# Side-chain changes in a minibinder against the ribonuclease P protein

The target was the protein component of ribonuclease P from Marinobacter nauticus, part of the enzyme that trims the 5′ ends of precursor tRNAs. Its site combined a helix, hydrophobic strand residues and largely polar loops.

Target sequence: MKALTFPKSHRLLKPSDYSRVFNDVTLKVPHRNFLILASANSLGHARVGLIFSKKNLRLAVQRNRIKRQVRETFRLQPDLPGLDIIVLGRQGLDRLDNDTVRSSLNDLWHRVKKKYRQSTPDQSVGNPRGTE

Starting minibinder, 83 residues: SLDEEVDYLARRLRVLAGSRGYKVWAFGPTLVIEYDGESVVFSAPTAEEIFEEANAWMAERGLDLRGKLEEADRILEELERLQ

Structure prediction before any mutation:
């Protein structure tokens, strides 16, 4: 099996896509090394955009490493809601190994889903495993 | 609070944007600037450090704003009086 694809339909591609989210953030998930900002869309699936600056990740290989981890973990989330999501890198990311980055991102995706369900409580009532 | 200071810094930078062609946002203690199709995130323990880092990046692009924050404050005060 070749590397799994990350289709254009699931990406924020233009600066205007990013600006639209920044202007209408409905969901935030803070973290020490990342910030998740999201805005509802009407597509029925999530899209993701990435901002990892040279200031926080000076080497291109480091930026590509982190971007790859975001794409891989995002792709494996089959039940992300209809959100346009921006993953922003914060300071200290270059000091994290791949296992820590991956576990942090998986936690962040879980928290996105949880926060979204809390903003739509009828959906959480219909999930018996999640209602403990 | 740092969040409030970063929000004010973003407002100051926004009124200076004019024809300079950048956009700026604040999200809690985090500042985001977009210029020429590139978005950059600035985070530091103080708003002063956030400005210094942001301005260094801007200055590399011919957009040095050191010394212009007082102008931004005057503009913001004037805009608030007109409301």
């Amino acid at each position: 099996m070749k590397a799994l694809t990350f289709p254009k339909s699931h990406r924020l591609l233009k600066p205007s896509d990013y600006s639209r989210v920044f202007n209408d953030v409905t969901l935030k998930v803070p973290h020490r090394n990342f910030l998740i900002l999201a805005s509802a869309n009407s597509l029925g699936h999530a899209r993701v955009g990435l901002i990892f600056s040279k200031k926080n990740l000076r080497l291109a290989v480091q930026r590509n490493r982190i971007k790859r981890q975001v794409r891989e973990t995002f792709r494996l989330q089959p039940d992300l809601p209809g959100l346009d999501i921006i993953v922003l890198g914060r300071q200290g990311l270059d000091r994290l190994d791949n296992d820590t980055v991956r576990s942090s991102l998986n936690d962040l995706w879980h928290r996105v889903k949880k926060k979204y369900r809390q903003s739509t409580p009828d959906q959480s009532v219909g999930n018996p495993r999640g209602t403990e | 609070s740092l969040d409030e200071e970063v929000d004010y810094l973003a407002r100051r930078l926004r009124v200076l944007a004019g024809s300079r062609g950048y956009k700026v946002w604040a999200f809690g203690p985090t500042l985001v600037i977009e210029y020429d199709g590139e978005s950059v995130v600035f985070s530091a323990p103080t708003a002063e450090e956030i400005f210094e880092e942001a301005n260094a990046w801007m200055a590399e692009r011919g957009l040095d704003l050191r010394g212009k924050l007082e102008e931004a404050d005057r503009i913001l005060e004037e805009l608030e009086r007109l409301q």

The binder laid three strands against a surface that included target Phe22 on the helix, Leu37, Ile51 and Leu88 on strands, and Lys55 in a loop. All structures were computer models, and all binding effects were predicted by scoring them, with nothing measured. Each round started from the parent, meaning the best design so far.

## Round 1: arginine in place of Phe27, glutamine in place of Glu34

Predicted affinity fell sharply with these changes in the first and second strands, and the variant could not be placed reliably on the target. Binder Phe27 had rested against target Phe22, Val25 and Leu37, while Glu34 hydrogen-bonded to target Ser19. Putting a charge into that greasy patch was a plausible cause, though the changes were not separated.

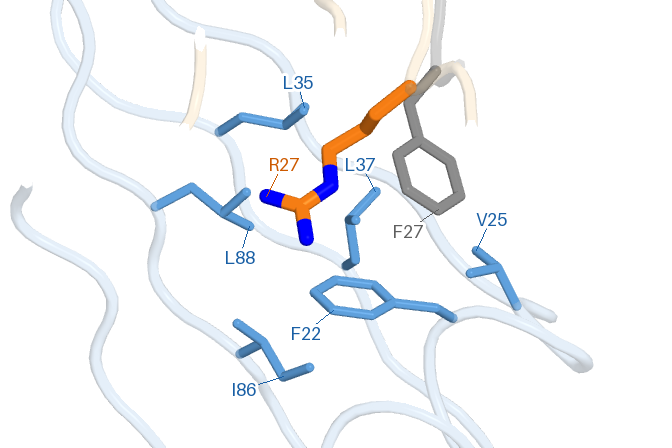
Arginine in place of Phe27, overlaid on the parent's pose, with the old side chain gray, the new one orange and target residues including Phe22, Val25 and Leu37 blue. The close-ups each come from a single predicted structure, whose polar contacts are dashed; the text follows the consensus of the predictions, so the two can differ.

## Round 2: isoleucine in place of Thr30

This second-strand change left predicted affinity about where it was. Threonine had contacted target Leu35, and isoleucine reached Arg90 as well. The extra contact brought no evident benefit, so the starting design remained the parent.

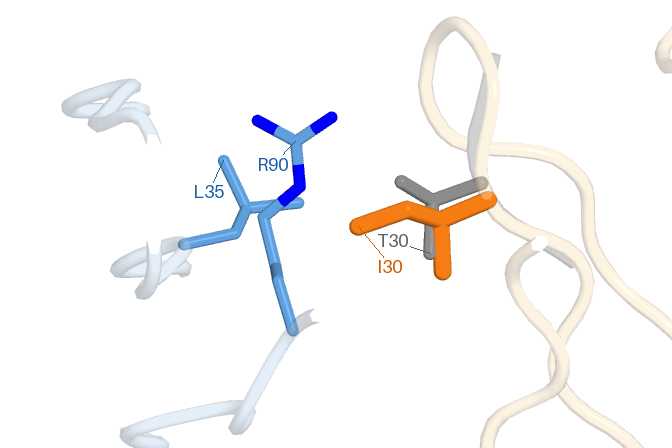
Isoleucine in place of Thr30, beside target Leu35 and Arg90.

## Round 3: isoleucine in place of Ser39

With isoleucine at this third-strand position, predicted affinity rose. Serine had met only target Ile51, whereas isoleucine also lay against Tyr18 and Phe22. A branched hydrocarbon probably filled the space between the target's helix and sheet better than a small hydroxyl group did. The change was carried forward.

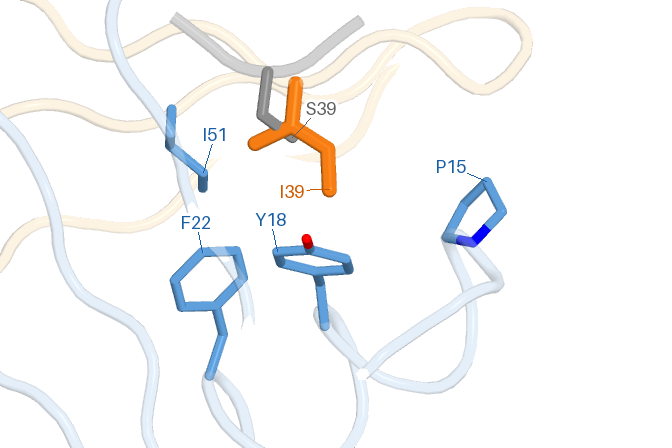
Isoleucine in place of Ser39, among target Pro15, Tyr18, Phe22 and Ile51.

## Round 4: lysine in place of Glu53

Reversing this charge on the binder's second helix gave a variant inferior by the score. Glutamate had sat against target Lys55, but lysine found no lasting partner, and binder Trp57 met Lys55 instead. The swap likely turned an attraction into a repulsion, and Glu53 stayed.

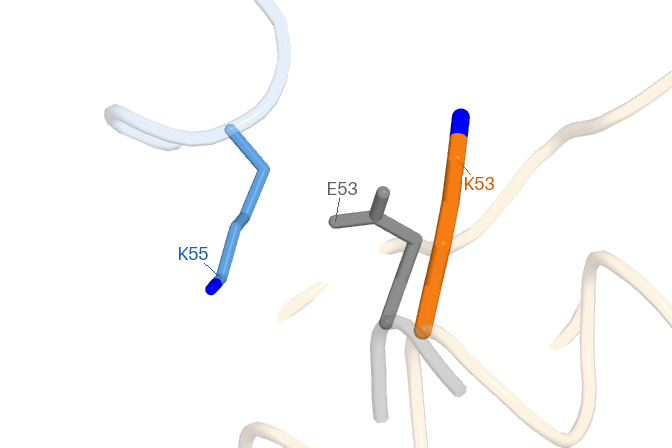
Lysine in place of Glu53, near target Lys55.

## Round 5: tyrosine in place of Thr30

The tyrosine variant was about level with the parent by the score. Where threonine had only grazed target Leu35, the ring contacted Pro30, Leu35 and Arg90, with a hydrogen bond to Arg90.

The binder also shifted. Its Val40 met target Lys55, its Val41 backbone hydrogen-bonded to Asn56, and its Ser43 to Arg90. Meanwhile, binder Trp25 lost its packing against Ser19, and Ile39 lost target Tyr18. Gains and losses may have cancelled, and the parent was retained.

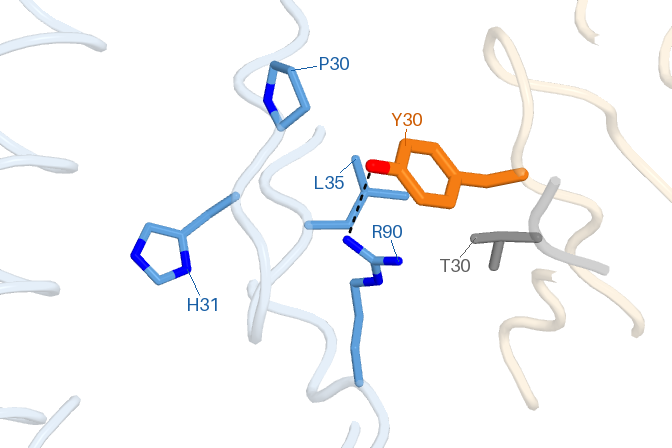
Tyrosine in place of Thr30, with target Pro30, His31, Leu35 and Arg90.

## Round 6: methionine in place of Trp25, tyrosine in place of Ile39

Predicted affinity was lower for this pair, and neither change was kept. On the first strand, Trp25 had covered target Ser19, Phe22 and Asn23 and hydrogen-bonded to Asn23, while methionine held only Phe22. Tyrosine kept isoleucine's partners, and binder Thr30 gained contact with target Leu35 and a hydrogen bond to Arg90. The lost contacts pointed toward the missing tryptophan, but a cost from the bulkier tyrosine could not be excluded.

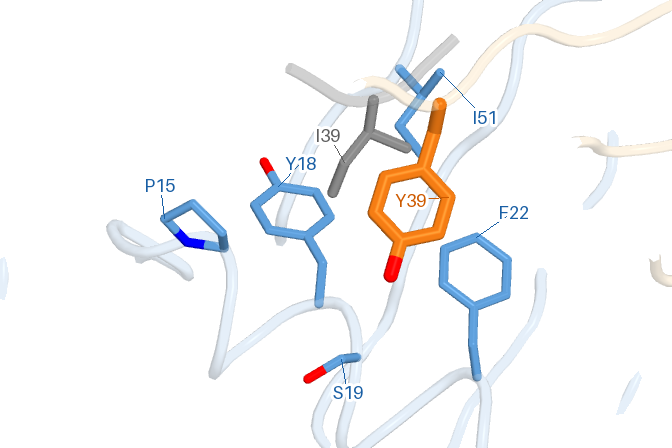
Tyrosine in place of Ile39, near target Tyr18, Phe22 and Ile51.

## Round 7: alanine in place of Val40

Trimming this third-strand residue made no appreciable difference to predicted affinity. Neither side chain engaged the target consistently. Neighbors along a strand point in opposite directions, so position 40 probably faced away from the surface that binder Ile39 and Val41 covered. Valine stayed.

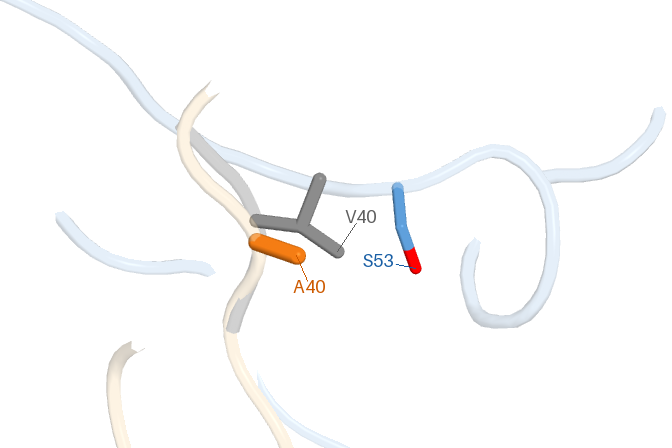
Alanine in place of Val40, with target Ser53.

## Round 8: leucine in place of Val32

Predicted affinity fell when this second-strand residue grew by one carbon. Valine had contacted target Phe22, and leucine added Leu88, so the contacts alone did not explain the loss. The space may have suited compact valine, which also favors strand geometry. Leucine was dropped.

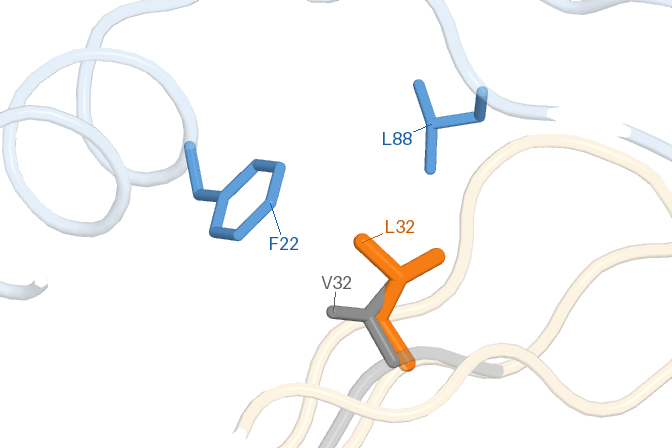
Leucine in place of Val32, beside target Phe22 and Leu88.

## Round 9: leucine in place of Trp25

This variant was far inferior by the score, and its binding arrangement was uncertain. Leucine could offer neither tryptophan's broad face over the target helix nor its hydrogen bond to Asn23. Hydrophobicity alone appeared insufficient here, and the parent kept Trp25.

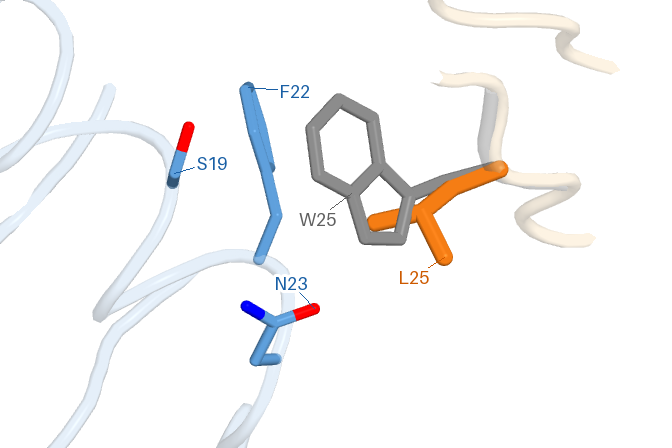
Leucine in place of Trp25, overlaid on the parent's pose beside target Ser19, Phe22 and Asn23.

## Round 10: methionine in place of Val32

Predicted affinity was much lower with methionine, so valine again stayed. No dependable pose emerged to show what became of the contact with target Phe22. Together with the leucine result, this suggested little room for longer side chains.

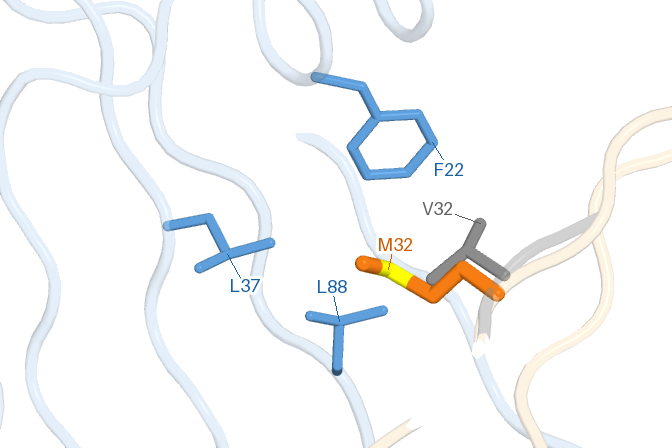
Methionine in place of Val32, with target Phe22, Leu37 and Leu88.

## Round 11: methionine in place of Thr30, threonine in place of Gly37

The double variant proved inferior by the score and was set aside. Methionine reached target Leu35, Leu88 and Arg90, and binder Glu34 regained a hydrogen bond to Ser19. Loop residue 37 only brushed target Pro15 before and after. Those contacts did not account for the decline. The binder loop may have needed glycine's flexibility, but neither change was tested alone.

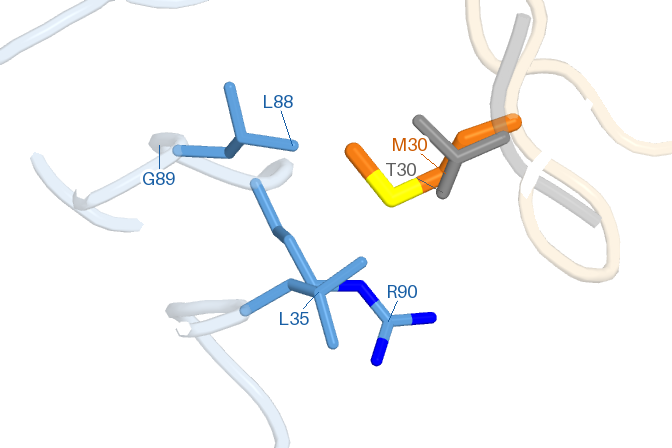
Methionine in place of Thr30, near target Leu35, Leu88, Gly89 and Arg90.

## Round 12: methionine in place of Phe27

Here predicted affinity fell steeply. Methionine touched the same target residues as phenylalanine, namely Phe22, Val25 and Leu37, so no lost partner explained it. A flat, rigid ring presumably fitted that patch more closely than a flexible chain could. Phe27 was retained.

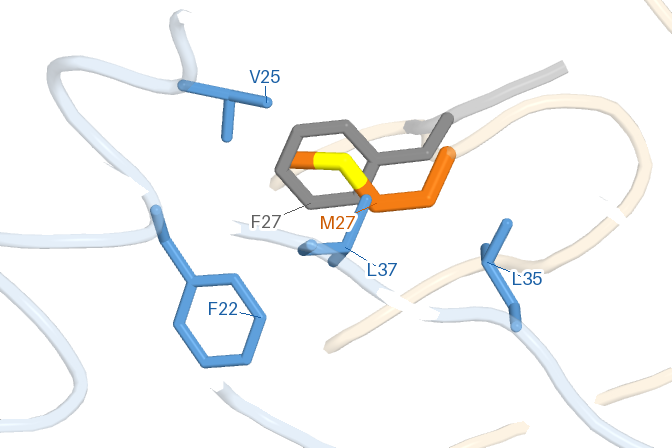
Methionine in place of Phe27, among target Phe22, Val25, Leu35 and Leu37.

## Round 13: lysine in place of Trp25, glutamate in place of Val41

Introducing both charges left predicted affinity far lower, with no trustworthy model of the complex. In the parent, Trp25 had covered the target helix, and third-strand Val41 had contacted target Ile51 and Leu88. Burying either charge could have been costly, though replacing tryptophan alone had already produced a large loss. Both changes were discarded.

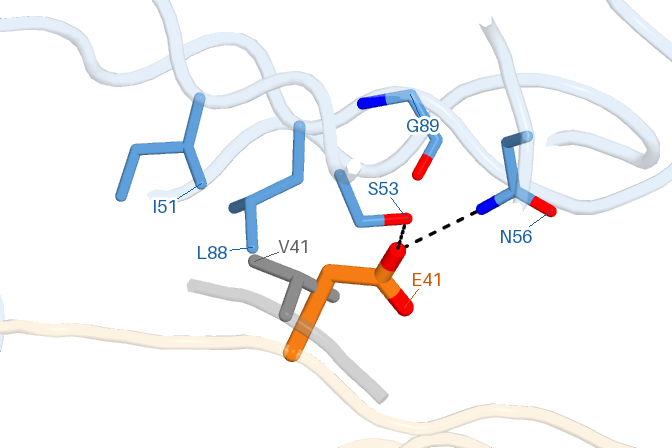
Glutamate in place of Val41, near target Ile51, Ser53, Asn56 and Leu88.

## Round 14: methionine in place of Glu34

Methionine on the second strand was superior by the score and joined Ile39 in the new parent. Glutamate, despite its hydrogen bond in the starting design, had no persistent target contact by this stage. Methionine settled against target Pro15 and Ser19, probably extending the buried surface along the helix without the cost of stripping water from a charge.

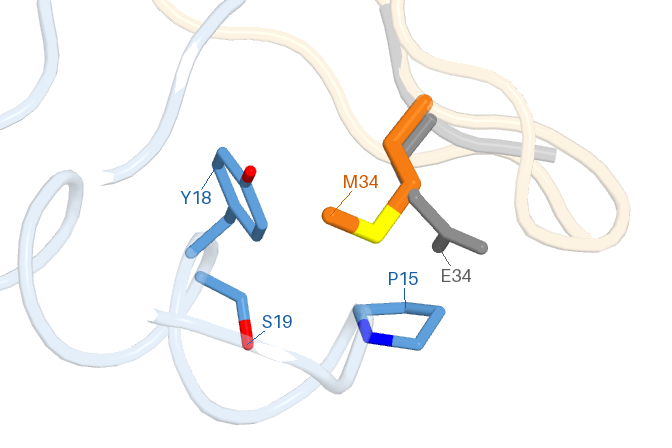
Methionine in place of Glu34, beside target Pro15, Tyr18 and Ser19.

## Round 15: isoleucine in place of Thr30, serine in place of Val41

Predicted affinity was essentially unchanged, and the pair was not adopted. Isoleucine again added target Arg90 to its Leu35 contact. Serine traded valine's packing against target Leu88 for glancing contacts with Ile51, Phe52, Ser53, Leu88 and Gly89. Since isoleucine had been neutral earlier, position 41 seemed to tolerate a small polar residue.

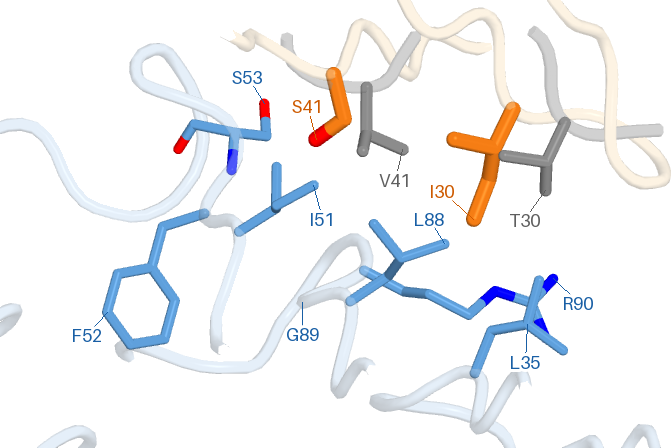
Serine in place of Val41 and isoleucine in place of Thr30, with target Leu35, Ile51, Leu88 and Arg90.

## Round 16: serine in place of Val41, aspartate in place of Ser43

Predicted affinity was higher with this combination, and both changes were kept. Ser41 again made only faint contacts. In the binder loop, Ser43 had skimmed target Lys55, Arg90 and Gln91. Aspartate hydrogen-bonded to target Asn56, nestled against Arg90 and Gln91, and formed hydrogen bonds with Gln91 involving each residue's backbone.

An acidic hydrogen-bond acceptor plausibly suited these polar, positively charged loops. Serine's apparent neutrality in the previous round made aspartate the likelier source of the gain, although it was never tested alone.

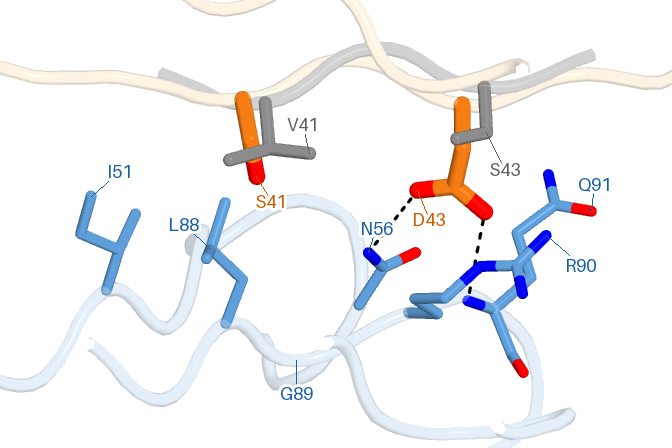
Aspartate in place of Ser43 and serine in place of Val41, with target Asn56, Leu88, Arg90 and Gln91.

## What the predictions favored

The best design came from round 16 and carried Met34, Ile39, Ser41 and Asp43. Its predicted affinity was far higher than the starting design's, and its interface was modelled with confidence.

Final sequence: SLDEEVDYLARRLRVLAGSRGYKVWAFGPTLVIMYDGEIVSFDAPTAEEIFEEANAWMAERGLDLRGKLEEADRILEELERLQ

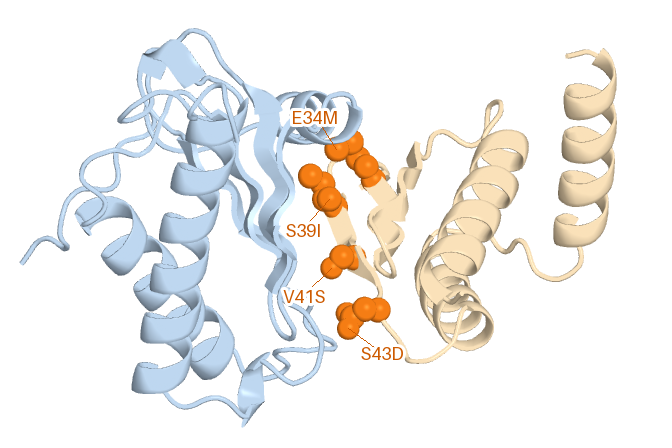
The final complex, with the target pale blue, the binder pale orange and side chains that differ from the start as orange spheres.

The predictions favored a closely fitted hydrophobic cluster around target Phe22. On the binder, that meant tryptophan at 25 with its hydrogen bond to target Asn23, an aromatic ring at 27, compact valine at 32 and branched isoleucine at 39. Around this core, they favored methionine at 34 against the target helix, an acid at 53 beside target Lys55, and probably aspartate at 43 for the polar loops.

Binder positions 30, 40 and 41 tolerated some substitution without clear benefit. The changes to avoid were non-aromatic replacements at 25 or 27, longer side chains at 32 and a positive charge at 53.